# Nanobody replacements against a Wallemia ubiquitin-like domain-containing protein

Target, a ubiquitin-like domain-containing protein from Wallemia: MAENSETNANDGKVNLKVAYSQGGSEDEIQFSVKPTTKLGKIFAAFCQRTGQDPATVRFTFNGDRLEADDTVKQHEIEDDDQIQAHVAQIGGQ

Starting nanobody, numbered sequentially rather than by an antibody scheme: QVQLVESGGGLVQAGGSLRLSCAASGAGFSLLIMTWFRQAPGKEREFVAAVSPGGDVETYLPSVKGRFTISRDNAKNTVYLQMSSLKPEDTAVYYCGGHDPGRGGGASDIQYWGQGTQVTVSS

Backbone model:
């Protein structure tokens, strides 16, 4: 019955990046979050930083679409991993 | 409505560390995104780091990731920038800024600015 009672319940911070392409340029934003952080908070921060309309941006990790209510831990996103932001190129809705 | 005062700047040798503090007075600090910018002579203000109102999302300029850490203590109405492995290129006036989450994160979107604190990194 001995569960490991050591203090890693929140596992510390995960350092990830969100990469995007706009106007032919590649760029990225560095994030530090907890494994339990909702991805929607990352998406909101990305859109706020880049001036993007949240409705026009999709996010993927390893080809899988990410959803706002998922957590970093659910997708096994780890240090130095990259989320891809797919920003609408022209006139998108 | 929110006043911001930075402190903790100074002269430090390359490889050294400094901790900047930004004390807020007035209502509403805990609802703001808090941001550090810096401005070197002859350059525009450059985003350095931001922290969400709850403290759970931190964003960073790529060149400072792994060297700088932003944090906040909403009970003390204070935001911090822990700077380590400092380089001469980090020399600048560092500004604390705050803005509502509905705004973008650029310098023109900042609603409240501090006066700045000088950081000088010698080789």
């Amino acid at each position: 019955m001995a569960e490991n009672s050591e203090t890693n319940a929140n596992d510390g911070k995960v350092n990830l990046k969100v990469a995007y392409s706009q106007g032919g340029s590649e760029d990225e934003i560095q994030f530090s979050v907890k494994p339990t952080t909702k991805l929607g908070k990352i998406f909101a921060a990305f859109c706020q930083r880049t001036g993007q309309d949240p409705a026009t941006v999709r996010f993927t990790f390893n080809g899988d679409r990410l959803e706002a209510d998922d957590t970093v831990k659910q997708h096994e996103i780890e240090d130095d991993d990259q989320i891809q932001a797919h920003v609408a190129q022209i006139g998108g809705q | 409505q929110v006043q911001l005062v930075e402190s903790g700047g100074g002269l430090v040798q390359a490889g050294g560390s400094l901790r900047l503090s930004c004390a807020a007075s007035g209502a509403g600090f805990s609802l703001l995104i808090m941001t550090w910018f810096r401005q070197a002579p002859g350059k525009e203000r450059e985003f350095v780091a931001a922290v969400s109102p709850g403290g759970d999302v931190e964003t960073y300029l790529p060149s400072v990731k792994g060297r700088f850490t932003i944090s906040r203590d909403n009970a003390k109405n204070t935001v911090y920038l822990q700077m380590s492995s400092l380089k001469p290129e980090d020399t600048a006036v560092y500004y604390c800024g705050g803005h509502d989450p509905g705004r973008g994160g650029g310098a023109s979107d900042i609603q409240y600015w501090g006066q700045g604190t000088q950081v000088t990194v010698s080789s």

All structures and outcomes here were computed, and none was verified by measurement.

## Design 1: T59→Y

The first template, meaning the best design so far, was the starting nanobody. Its T59, in CDR2, rested against I29 and F31 on a strand of the target. With T59→Y, recognition of the target was predicted to deteriorate.

Tyrosine kept both contacts and also reached the target's helical A45 and R49. The extra reach brought no benefit, perhaps because the ring was awkward to accommodate.

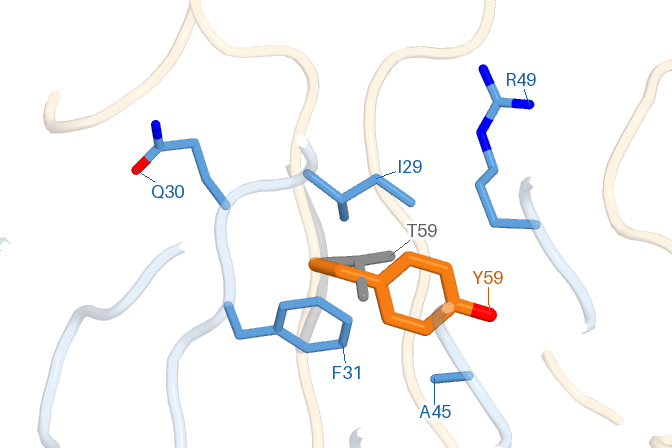
T59→Y near target I29, F31, A45 and R49, with the old side chain gray, the new one orange and target residues blue. The close-ups each come from a single predicted structure, whose polar contacts are dashed; some don't hold up in repeat predictions, and the text doesn't count them.

## Design 2: E58→S

E58, in CDR2, formed a salt bridge with target K13, lay against target S32 and shared a backbone hydrogen bond with it. In the model, E58→S made the binder less sticky, so the template stayed.

Serine kept only the backbone bond, and binder G105 lost its hydrogen bond to target R49. A short, neutral side chain could not replace the charge pairing with K13, which probably explained the decline.

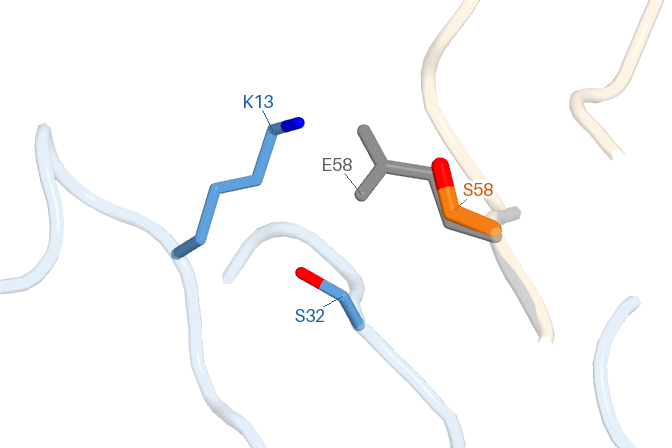
E58→S beside target K13 and S32.

## Design 3: T59→N

Asparagine replaced the threonine lying on target I29 and F31. Introducing T59→N decreased the predicted affinity, and it was not kept.

N59 held both contacts and added a hydrogen bond to target R49, while binder G105 lost its bond to that same arginine. One polar interaction may simply have been traded for another, at the cost of threonine's branched shape, which suits a strand.

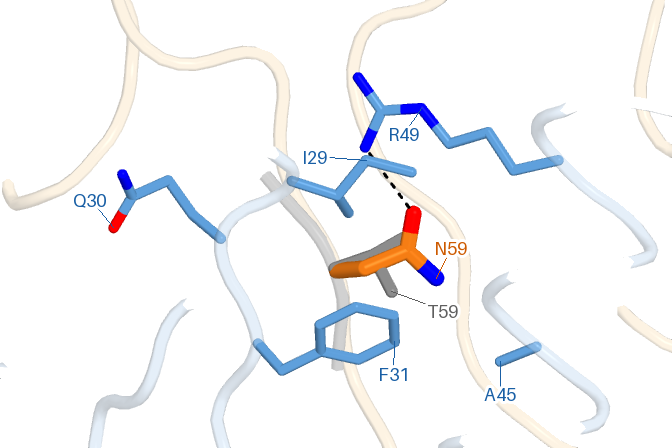
T59→N with target I29, F31, A45 and R49.

## Design 4: D56→G and V57→I

In CDR2, D56 leaned on target K41 and formed a salt bridge with it, while V57 nestled against target F31, V33 and K41. With both replaced, predicted binding fell far below that of the template, which was retained.

The model could no longer place the binder reliably. Glycine removed a charge pair and loosened the backbone, and isoleucine may have crowded a snug hydrophobic site, but their effects could not be separated.

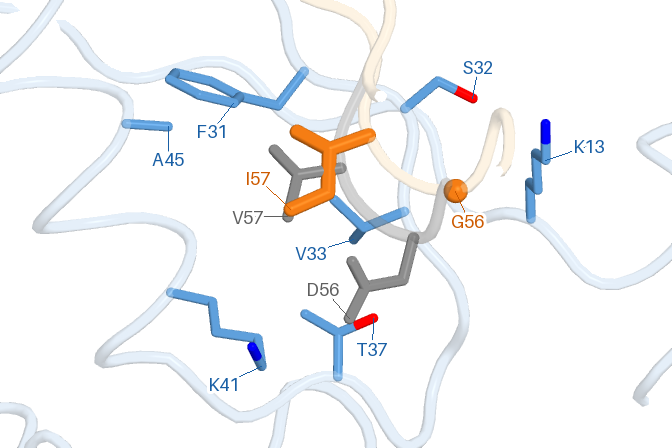
D56→G and V57→I near target F31, V33 and K41.

## Design 5: T59→F

Phenylalanine took the place of T59, the neighbor of target I29 and F31. The computed comparison put T59→F far below the template, and it was dropped.

No dependable binding position emerged. Hydrophobic neighbors evidently did not guarantee room for an aromatic ring. Tyrosine had done less harm, possibly because its hydroxyl better suited the polar surroundings of target R49.

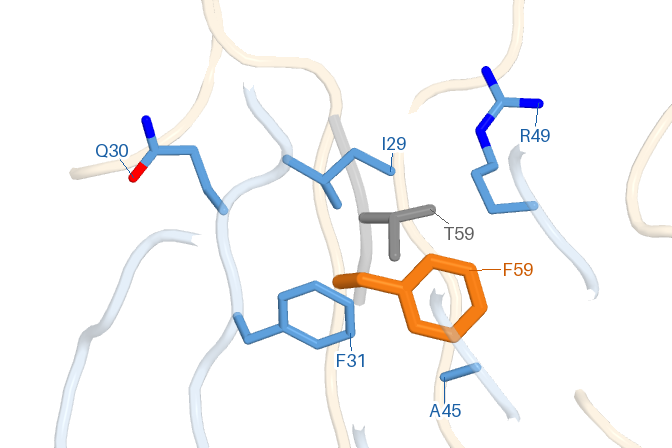
T59→F alongside target I29, F31, A45 and R49.

## Design 6: G104→A

G104, in CDR3, only grazed Q48 on the target's helix. For G104→A, the predicted outcome was essentially unchanged affinity, and the template stayed.

Alanine was just as marginal a neighbor of Q48, although the binder's framework P62 gained contact with target E28. The loop seemed to tolerate a methyl group here without making use of it.

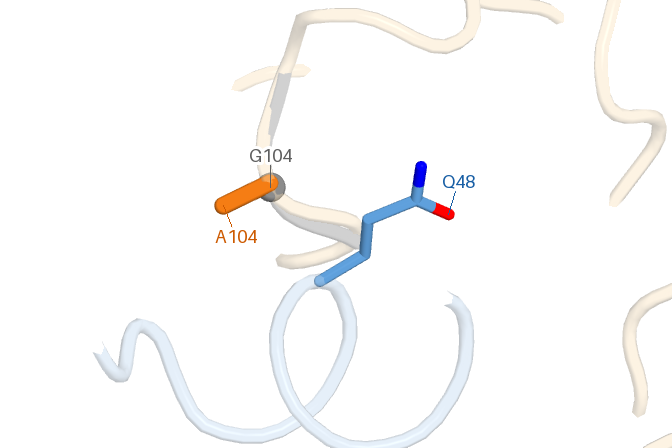
G104→A next to target Q48.

## Design 7: I33→M and T35→A

In the binder's CDR1, I33 brushed target Q48, and T35 had no persistent contact with the target. With I33→M and T35→A together, recognition was expected to worsen, so neither was kept.

Methionine still only brushed Q48, and alanine remained out of contact. The contacts did not explain the loss. Either replacement might have altered the support for neighboring binder loops.

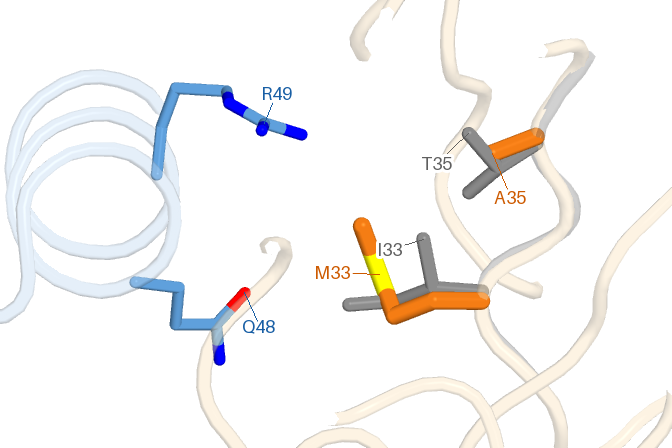
I33→M and T35→A with target Q48 and R49.

## Design 8: T59→G

This replacement removed the side chain that met target I29 and F31. T59→G left the modelled binder far less sticky and was discarded.

The complex had no trustworthy arrangement. Glycine offered no side-chain packing and probably made the binder's strand too flexible. Taken together, the replacements at 59 suggested that threonine's compact, branched shape mattered more than the extent of its contacts.

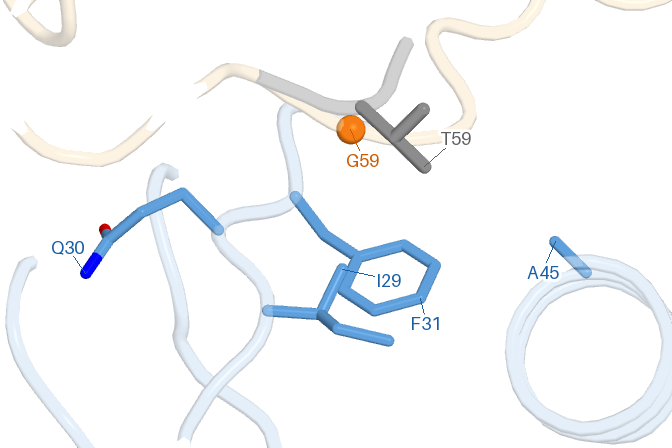
T59→G, laid onto the template's pose, near target I29, F31 and A45.

## Design 9: E58→Y

Tyrosine replaced the glutamate that paired with target K13 and lay along target S32. Introducing E58→Y sharply decreased the predicted affinity, and the template stood.

The model found no convincing way to dock this design. Like serine, tyrosine lacked the negative charge for K13, and its bulk may also have disturbed the backbone pairing with S32.

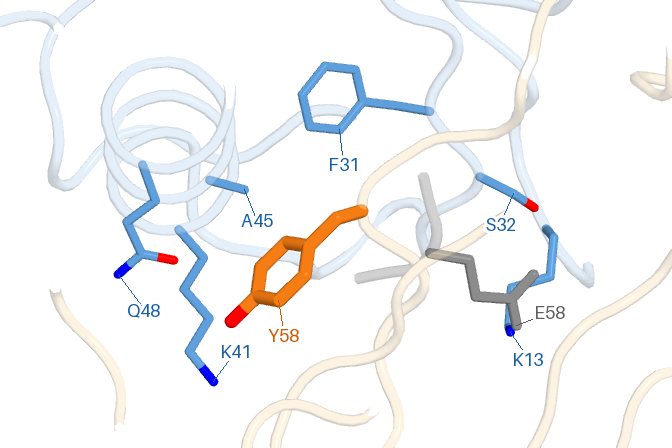
E58→Y, overlaid on the template's pose, with target K13, F31 and S32.

## Design 10: H99→L

H99, in CDR3, made no lasting contact with the target. With H99→L, predicted binding improved, and this design became the template.

Leucine itself only skimmed target Q48, but binder I33 now settled against that glutamine, while binder P101 lost its backbone hydrogen bond to it. The benefit was probably indirect, with a nonpolar side chain at 99 reorganizing how CDR1 and CDR3 met the helix.

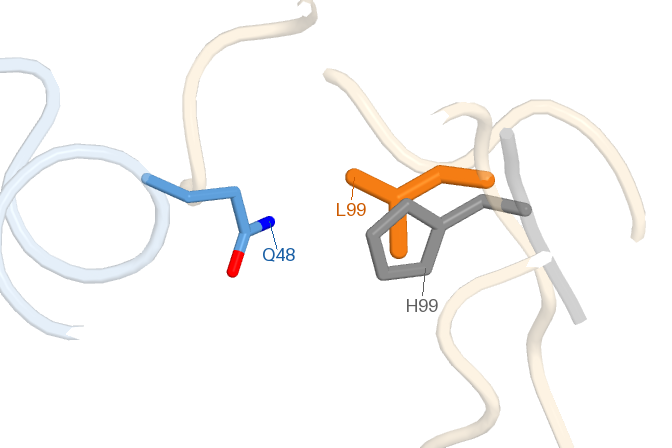
H99→L near target Q48.

## Design 11: S52→N

The binder's S52, in CDR2, had no regular partner on the target. The computed comparison placed S52→N about level with the template, which remained the H99→L design.

Asparagine came within marginal reach of target K41. That glancing approach was apparently too little to matter.

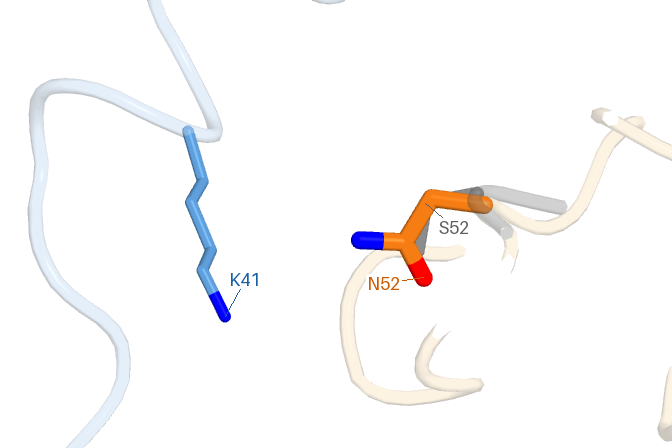
S52→N beside target K41.

## Design 12: I33→V

In the template, the binder's I33 lay against target Q48. For I33→V, the predicted outcome was a gain of affinity, and valine was carried forward with L99.

The smaller side chain hardly met Q48, but binder L99 now packed against it, and the backbone of binder D100 formed a hydrogen bond to it. Trimming one carbon from CDR1 probably gave CDR3 room to close around the glutamine.

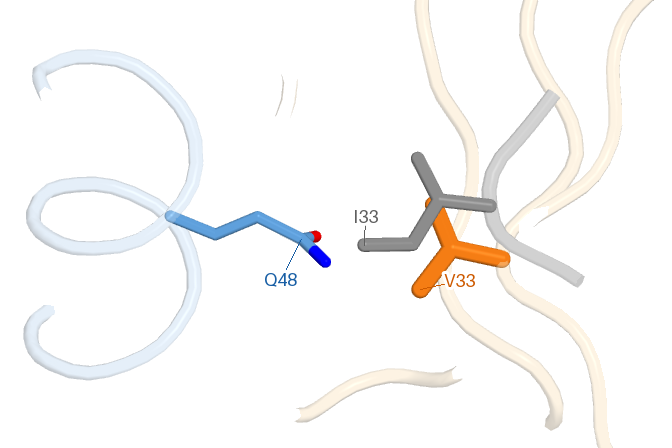
I33→V next to target Q48.

## Design 13: L99→H and D100→E

Both CDR3 residues engaged target Q48, L99 through packing and D100 through its backbone. With L99→H and D100→E, recognition was predicted to deteriorate greatly, and the template was kept.

Histidine made only fleeting contact with Q48, and glutamate had no stable contact at all. The result agreed with the earlier preference for leucine over histidine, but the longer acid at 100 might also have reshaped the loop, so neither could take the whole blame.

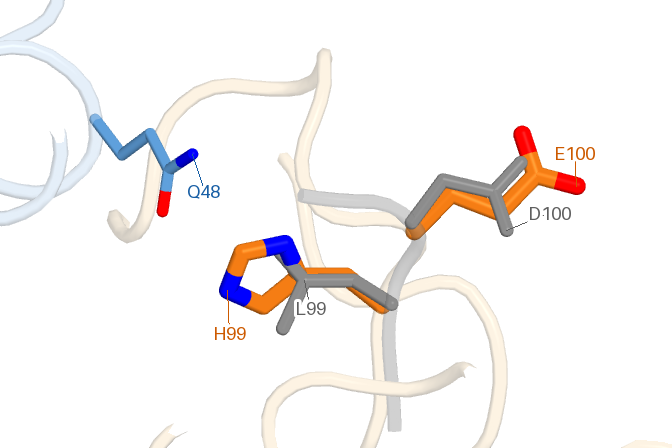
L99→H and D100→E near target Q48.

## Design 14: S52→N and G104→K

Binder S52 stood clear of the target, and G104 just grazed target Q48. Together, S52→N and G104→K made the modelled binder stickier, and both joined V33 and L99 in the template.

K104 lay against G51 in a target loop, while N52 only brushed target K41. Binder D56 gave up its packing on K41 but kept the salt bridge, and it gained contact with target K34 and both backbone and side-chain hydrogen bonds to target T37. Binder T59 lost contact with target I29, and binder K65 lost a salt bridge with target D80.

The binder seemed to have shifted into a better seat. The neutral result for S52→N on an earlier template hinted that lysine contributed, but G104→K was never tried alone.

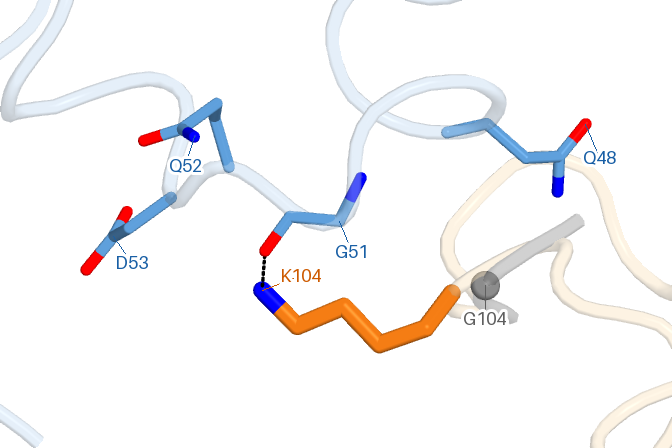
G104→K with target Q48, G51, Q52 and D53.

## Design 15: R103→Y and K104→V

In CDR3, the backbone of R103 was hydrogen-bonded to target Q48, and K104 rested on target G51. Introducing R103→Y and K104→V greatly decreased the predicted affinity, so both were rejected.

Y103 kept the backbone bond, but V104 only skimmed Q48 and G51. Over in CDR2, D56 lost its contact with target K34 and its side-chain bond to target T37. Removing two long, positive side chains may have undone the new seating, though their separate shares were unknown.

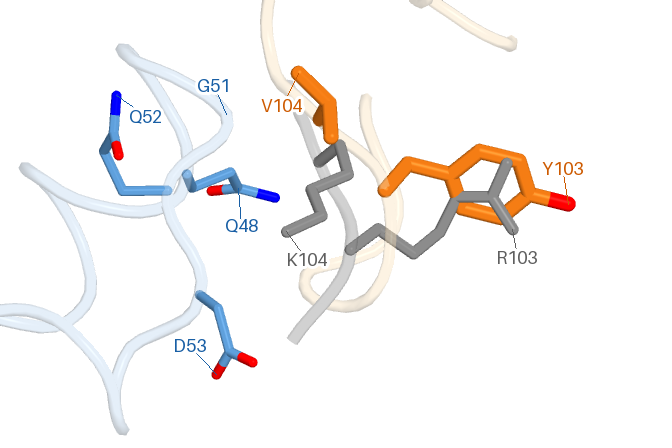
R103→Y and K104→V near target Q48, G51, Q52 and D53.

## Design 16: E58→Y and G105→R

E58 still paired with target K13 and S32, while G105, in CDR3, shared a backbone hydrogen bond with target Q48. With both replacements, predicted binding deteriorated steeply, and the template was unchanged.

No reliable complex was obtained. E58→Y alone had done the same to the starting nanobody and could have been sufficient here, so little could be learned about arginine at 105.

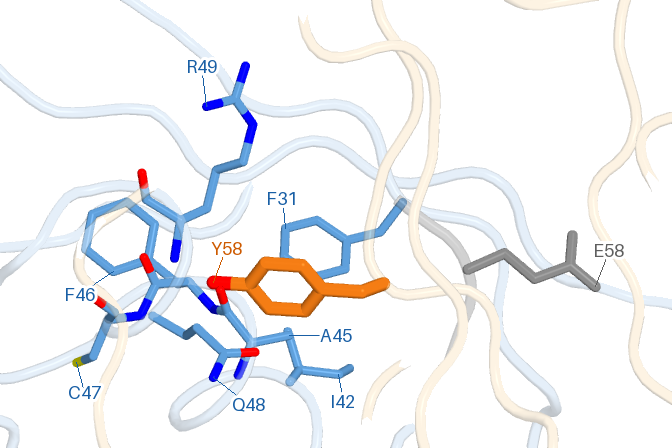
E58→Y, superimposed on the template's pose, with target F31, A45, Q48 and R49.

## Design 17: L99→Q

Glutamine replaced the CDR3 leucine that pressed against target Q48. The computed comparison put L99→Q below the template, so leucine stayed.

Q99 also packed on Q48, leaving the contacts no explanation to offer. Since both histidine and glutamine fared worse than leucine, this position probably favored a nonpolar side chain, perhaps for packing within the binder.

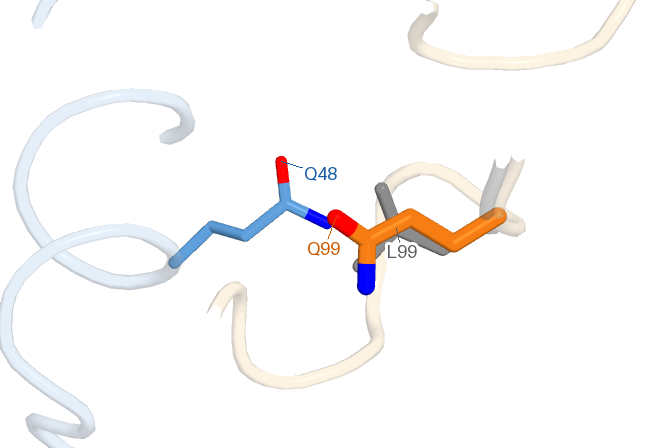
L99→Q beside target Q48.

## The resulting nanobody

The best overall was design 14, carrying I33→V, S52→N, H99→L and G104→K. It was predicted to bind far better than the starting nanobody, with a confidently modelled interface.

Its sequence: QVQLVESGGGLVQAGGSLRLSCAASGAGFSLLVMTWFRQAPGKEREFVAAVNPGGDVETYLPSVKGRFTISRDNAKNTVYLQMSSLKPEDTAVYYCGGLDPGRKGGASDIQYWGQGTQVTVSS

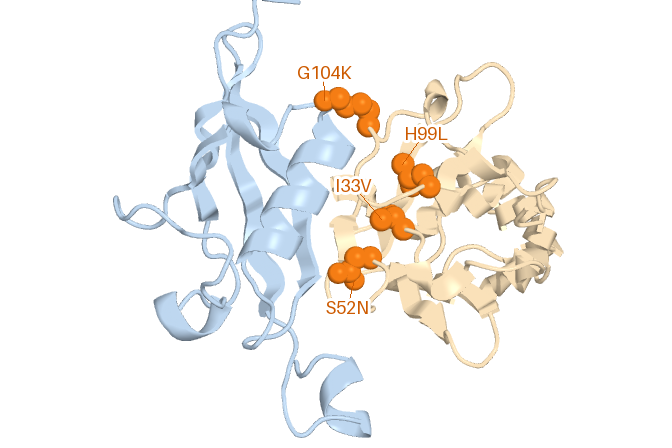
The whole final complex, with the target pale blue, the binder pale orange and side chains that differ from the start as orange spheres.

## What the predictions favored against this target

One part of the interface ran along the target's Q30–V33 strand, which paired with the backbones of binder E58 and Y60, supported by framework P62 and K65. The predictions favored an acid at 58 for target K13. The best design also kept D56, facing target K34, T37 and K41, and the small hydrophobic V57 against target F31, V33 and K41, although these two were only tested together. Threonine was preferred at 59 over every alternative tried, even though it was not among the final design's main contacts.

The other part centered on the target's helical Q48, with binder F47 against the adjacent R49. CDR3 held Q48 through the backbones of D100, P101, R103 and G105, so loop shape probably mattered as much as side-chain chemistry. The predictions favored nonpolar leucine at 99 and compact valine at 33, and they supported lysine at 104, against target G51, in combination with N52.

They argued against removing the charge at 58, placing an aromatic ring, asparagine or glycine at 59, and making 99 polar. The paired replacements tried at 33 and 35, 56 and 57, 99 and 100, and 103 and 104 were also disfavored. Extra contacts alone were a poor guide, since the predicted gains came with changes in how neighboring binder residues met the target.